Fitting a nanobody to an acidic helical surface

A protein surface crowded with carboxylates is awkward to bind. Each acidic side chain is comfortable in water, and a binder that covers it has to make up for the hydrogen bonds it displaces. This site on bacterial 6-carboxy-5,6,7,8-tetrahydropterin synthase posed that problem, with glutamates and aspartates scattered among alanine, valine and leucine on its helices and nearby loops.

The target sequence: MKLAKTYNFDAAHKLPDHESVHGHSYEVEIMLESHESGDYVVPMDEMDEVVKAAIAQVNNIYLNSIMKMPTMENIARWFWRELEDLPLVQITILRPSLKMRCIYDGKEKAPQ

The starting nanobody: EVQLVESGGGLVQAGGSLRLSCVASGIIVSKSGLAWYRQPPGNERDWVATIIGDTTAYADSVKGRFTVSRDNAKNTLYLQMNSLEPEDTATYYCWDYQSRIWGQGTLVTVSS

Here is the predicted structure of the unmutated complex.
């Protein structure tokens, strides 16, 4: 059984191709999975409090203060690392203004 | 083999403080998503607090009074409980999200 929920946050960043700081609205979808027969994958109040506490670390902040290159890919990696010990199977980062999504399942080679 | 062993429970007066410990083996606490749950007498287990990555989250009933933390050198999860109320009377359990293993529990009794 898979359960997914989408959360919103706003953050600012500066990328090398741009001289100024930009603010954006983001969506993050958290997808969990359980193969157990039970009433919940994770109870909703618990999931919400855990995920909202992780989001509070990035919401309304300058992302360059916590990651060197705050691309959608690296924001997705940050959420994965933060939440990977939940029964997590996927992170999706969406920028609604771009209609662009980054889908990350934790499966990649480490950078060399 | 994952094992979780809770300790530090006991009898305390309302307004008092206790620190619970959960000593882990078979997992590395610093790399694990862990939670505290409690089971009041005659009731179901309720979520109390979670620590995962750099994220801590709390049930509304304990926010501002309880603090979850880790000691990586001792491979131990802690729950610091302050301003205890009679409604905090329960058996407290630690939980590992990945292994889905419970500890045996430690009884906390808060007297009026």

Residues are numbered sequentially along each chain, without an antibody numbering scheme. Nothing here was measured: the structures were predicted, and every effect on binding was a computational judgment of the modelled interface.

In the starting model, the nanobody's CDR2 loop lay against the target's helices, CDR1 reached target Asp85, and CDR3 touched target Glu36, Glu46 and the stretch around Leu86. Framework residues met target Glu46 and Glu49. Each new design was made from the best design so far and compared with it.

The mutation I28G, in CDR1, was computed to be unfavorable. Binder Ile28 had no steady contact with the target, yet with glycine there the nanobody could not be placed reliably. The contacts did not explain this, and the starting design stayed.

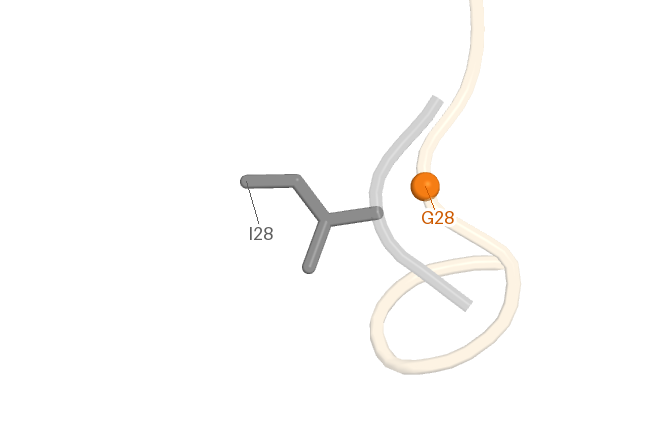
I28G, with no target residue near enough to draw; close-ups show the old side chain in gray, the new one in orange and target residues in blue. Throughout, dashed lines are the polar contacts of just the one model drawn; only those that persist from model to model count as bonds in the text.

The pair S32R/D54T was computed to be strongly favorable and became the best design so far. In CDR1, Arg32 only grazed target Asp85, as the serine had. In CDR2, Asp54 had held a negative charge near target Glu82. Thr54 kept the backbone hydrogen bond to that glutamate and added side-chain bonds to it and to target Gln57, although binder Gln98 lost some contacts around target Glu84 and Asp85. Trading repulsion for hydrogen bonds was a plausible benefit, but neither mutation was tested alone.

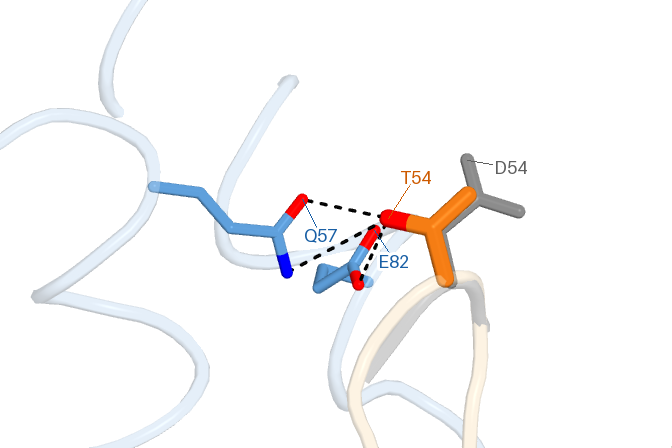
D54T beside target Gln57 and Glu82.

Next door in CDR2, T55Y was computed to be strongly unfavorable. Binder Thr55 had rested against target Ala53 and Ala54 while hydrogen bonding to target Gln57 and Glu82. Tyrosine gave no dependable binding arrangement, perhaps because its long ring could not put a hydroxyl in the same place.

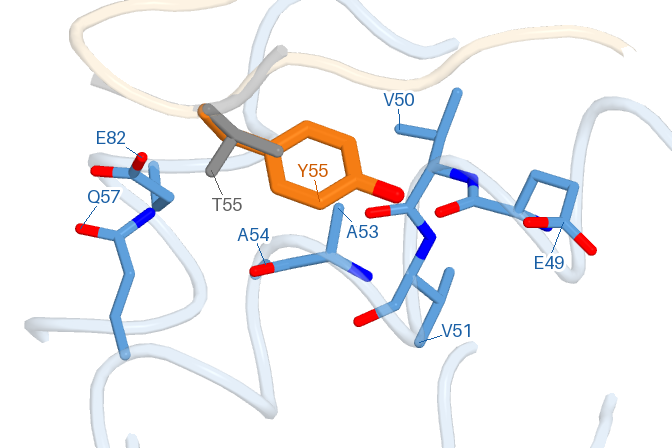
T55Y overlaid on the earlier pose, near target Ala53, Ala54, Gln57 and Glu82.

The computed effect of T54Y was unfavorable. The binder's backbone still bonded to target Glu82, but the threonine's side-chain bonds to target Gln57 and Glu82 were gone. This suggested that a short polar side chain offered more here than the mere absence of charge.

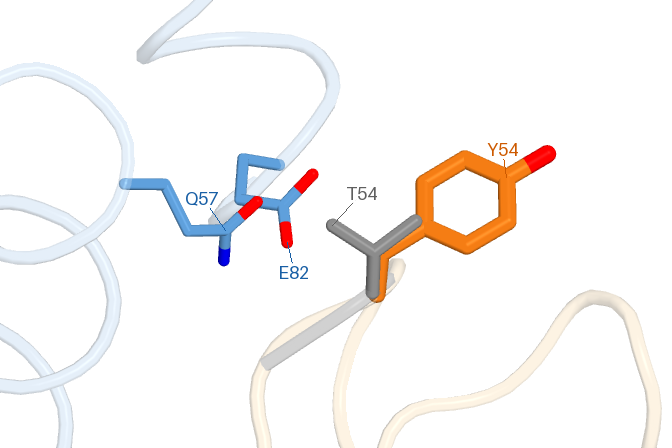
T54Y with target Gln57 and Glu82.

T55V was computed to be strongly unfavorable. Valine is nearly threonine's shape, with a methyl in place of the hydroxyl. It kept the contacts with target Ala53 and Ala54 but lost the hydrogen bonds to target Gln57 and Glu82. New packing between binder Thr54 and that glutamate did not compensate, which pointed to the hydroxyl as the valuable feature.

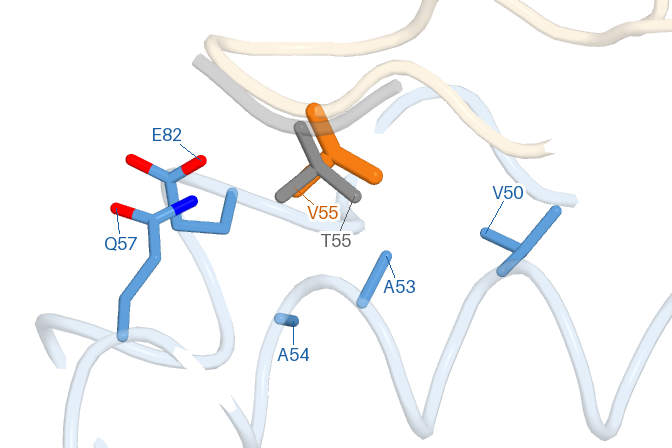
T55V among target Val50, Ala53, Ala54, Gln57 and Glu82.

For I52H, also in CDR2, the prediction was strongly unfavorable. The isoleucine had nestled against target Leu83, Asp85 and Leu86, whereas histidine left the complex uncertain. A flat, polar ring was probably a poor partner for the leucines.

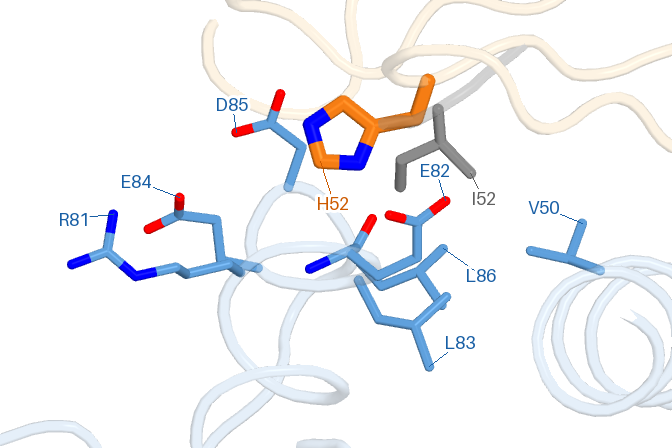
I52H overlaid on the earlier pose, near target Leu83, Asp85 and Leu86.

G33A, in CDR1, was computed to be strongly unfavorable. Binder Gly33 had made a backbone hydrogen bond to target Asp85, and one added methyl was enough to prevent a convincing placement. The close approach may have left no room, or the loop may have needed glycine's backbone freedom.

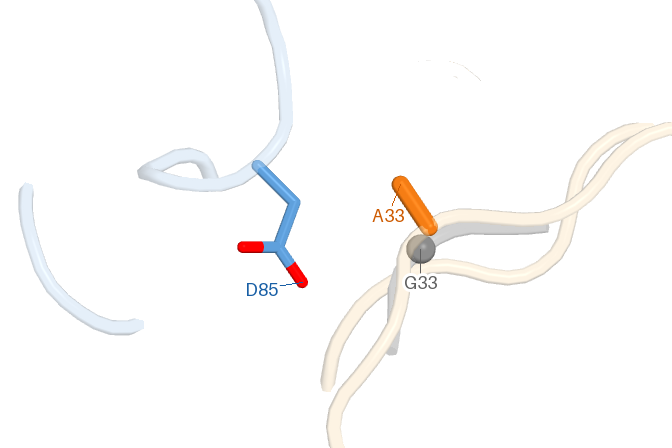
G33A next to target Asp85.

The design carrying T55I was computed to be unfavorable. Like valine, isoleucine touched target Ala53 and Ala54 without threonine's hydrogen bonds. Binder Thr54 also lost its bond to target Gln57 and its backbone bond to target Glu82, and binder Ile52 came off target Leu83. A new contact between binder Trp47 and target Asp45 apparently fell short of replacing them.

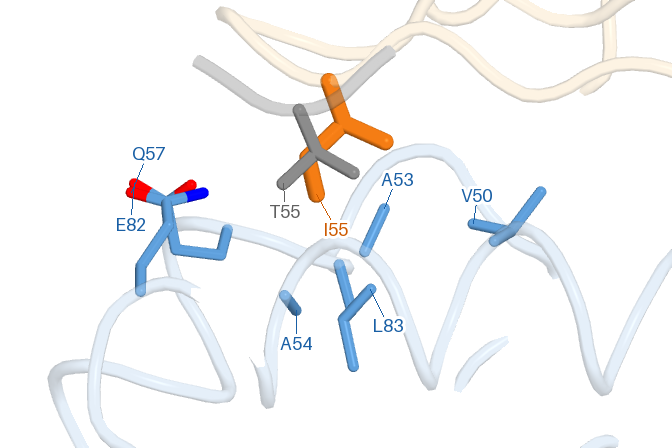
T55I with target Ala53, Ala54, Gln57, Glu82 and Leu83.

I28G, now made on top of S32R/D54T, was computed to be favorable and was carried forward. Neither isoleucine nor glycine held a steady contact with the target, so the contacts could not say why the same mutation fared differently in this background.

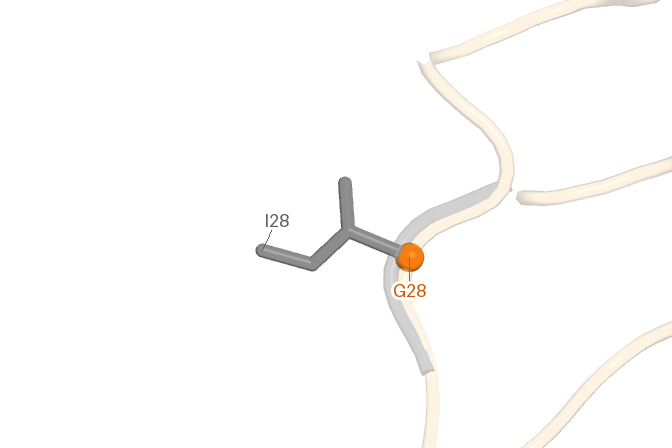
I28G, with no target residue close enough to show.

G33S was computed to be strongly unfavorable. Where glycine had bonded through its backbone to target Asp85, serine yielded no trustworthy complex. A small polar side chain seemed no more welcome than alanine's methyl.

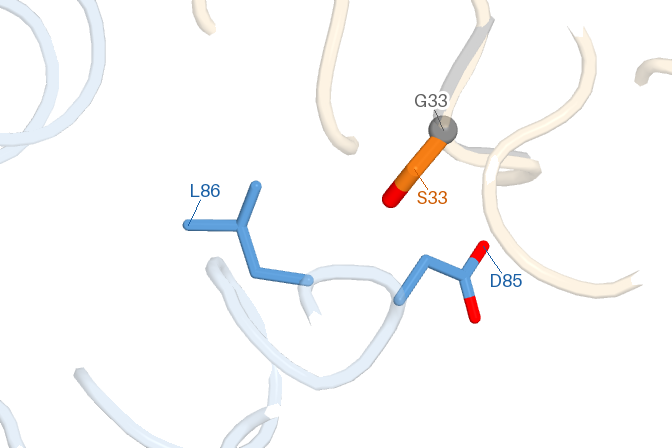
G33S overlaid on the earlier pose, beside target Asp85 and Leu86.

Together, I52K/T55M gave a strongly unfavorable prediction, with no reliable placement. Lysine might seem suited to an acidic target, but it replaced a residue lying against target Leu83 and Leu86, while methionine removed the hydroxyl serving target Gln57 and Glu82. Either change could have been responsible.

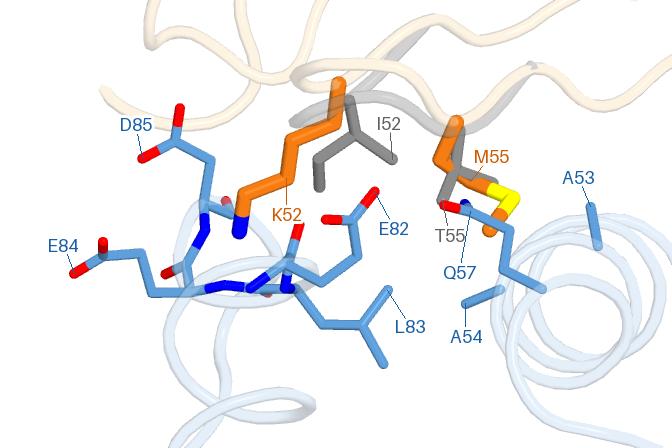
I52K/T55M overlaid on the earlier pose, near target Ala53, Gln57, Glu82, Leu83 and Asp85.

The combination G33Y/T54I was computed to be strongly unfavorable, and its binding geometry was unresolved. It put a large ring where glycine had approached target Asp85 and took away a hydroxyl that had bonded to target Gln57 and Glu82. Earlier designs made both changes suspect.

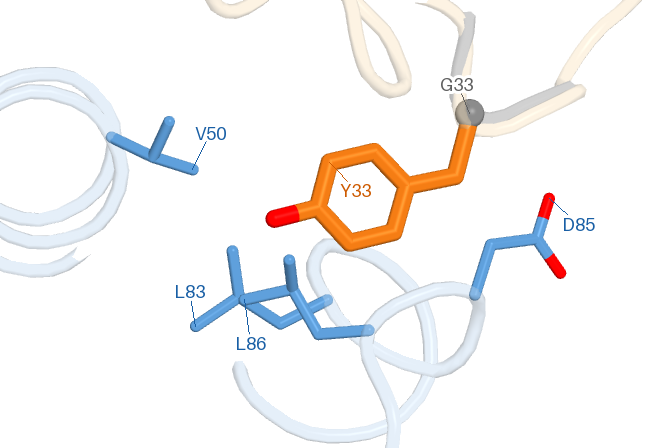
G33Y overlaid on the earlier pose, among target Val50, Leu83, Asp85 and Leu86.

T56I, in CDR2, was computed to be about neutral and was not kept. Both side chains only brushed target Ala53, so this threonine probably had little to lose.

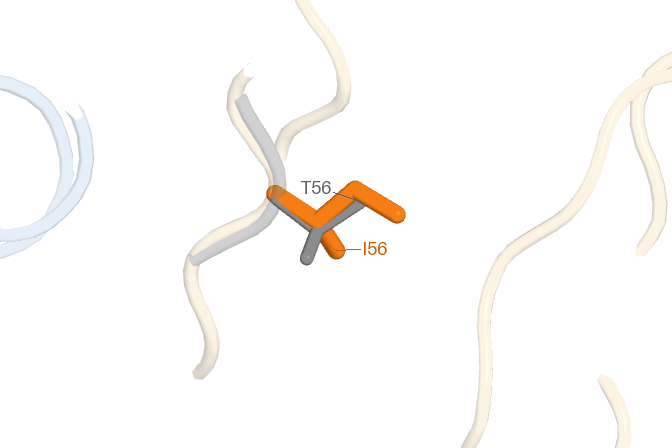
T56I, with no target residue near enough to draw.

The computed effect of G53N was favorable, making this the best design so far. The CDR2 glycine had scarcely reached target Glu82. Asparagine lay against that residue and hydrogen bonded both to it and to the backbone of target Arg81. Its neutral amide likely suited the spot by offering hydrogen bond donors to nearby oxygens.

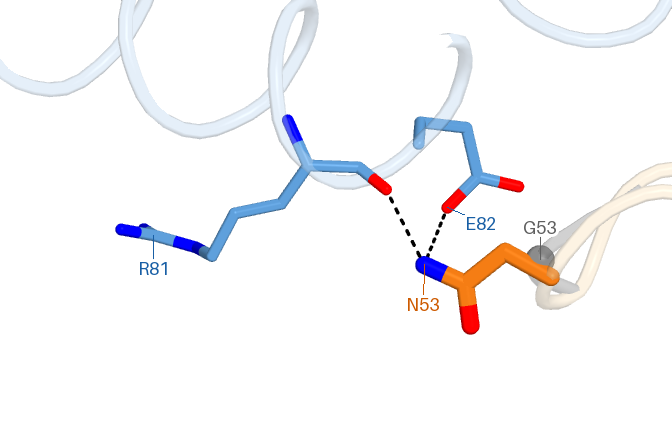
G53N beside target Arg81 and Glu82.

In CDR3, Y97G/R100Y was computed to be strongly unfavorable. Binder Tyr97 had hydrogen bonded to target Glu46 and leaned on it and target Leu86, while binder Arg100 had touched target Glu36. With that ring and that positive charge both gone, no credible complex emerged, and the two effects could not be separated.

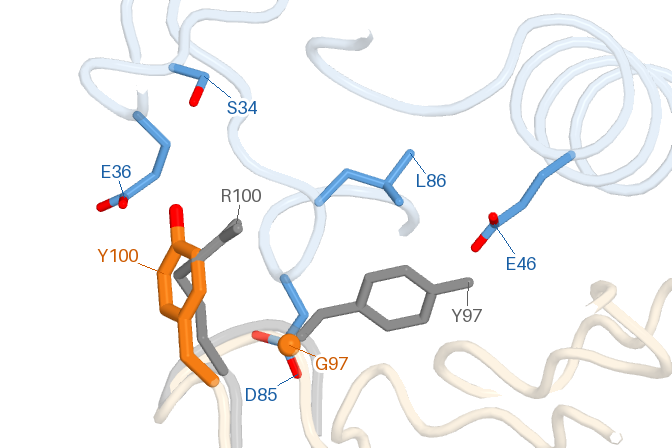
Y97G/R100Y overlaid on the earlier pose, near target Glu36, Glu46, Asp85 and Leu86.

G33N was computed to be strongly unfavorable. Asparagine can bond to a carboxylate, but in place of the glycine facing target Asp85 it left the nanobody without a settled position. This again suggested a limit of space or backbone shape.

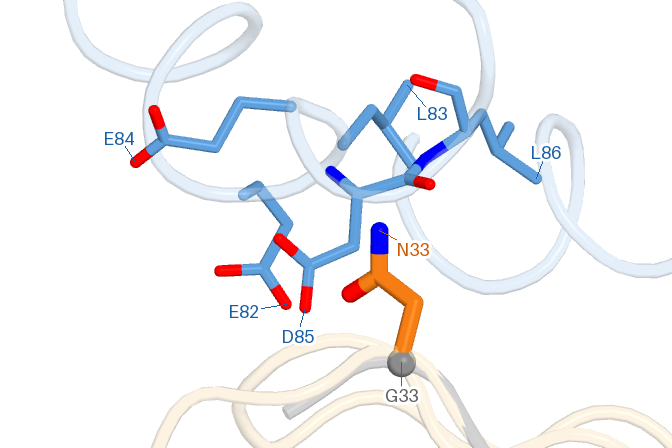
G33N overlaid on the earlier pose, with target Glu82 through Leu86.

The best design overall carried I28G/S32R/G53N/D54T. It was computed to be far more favorable than the start, and its interface was predicted with confidence.

Its sequence: EVQLVESGGGLVQAGGSLRLSCVASGIGVSKRGLAWYRQPPGNERDWVATIINTTTAYADSVKGRFTVSRDNAKNTLYLQMNSLEPEDTATYYCWDYQSRIWGQGTLVTVSS

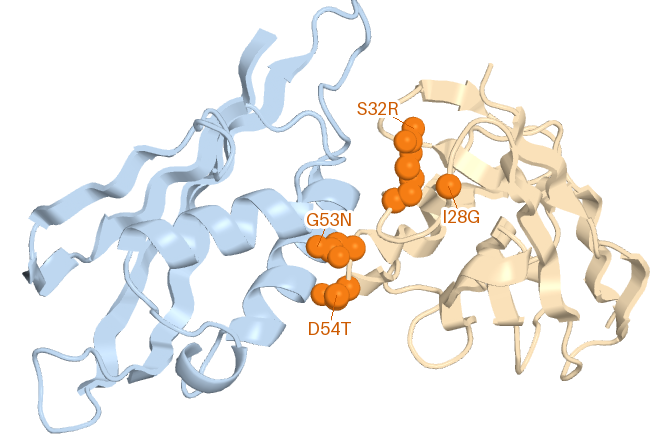
The final complex, with the target in pale blue, the binder in pale orange and side chains that differ from the start as orange spheres.

Against this target, the predictions favored compact, neutral hydrogen bond donors around target Gln57 and Glu82, supplied by binder Asn53, Thr54 and Thr55. They also favored an aliphatic side chain, binder Ile52, against target Leu83 and Leu86, and glycine at binder position 33 beside target Asp85. The rest of the modelled interface was not probed residue by residue. It included binder Tyr37, Trp47 and Tyr97 around target Glu46, binder Arg100 against target Glu36, and a salt bridge from binder Lys63 to target Glu49.

On the binder, the predictions argued against adding a side chain at 33, putting a polar residue at 52, swapping the threonines at 54 and 55 for aromatic or nonpolar residues, and giving up Tyr97 and Arg100 together. A negative charge facing target Glu82 was probably best avoided as well.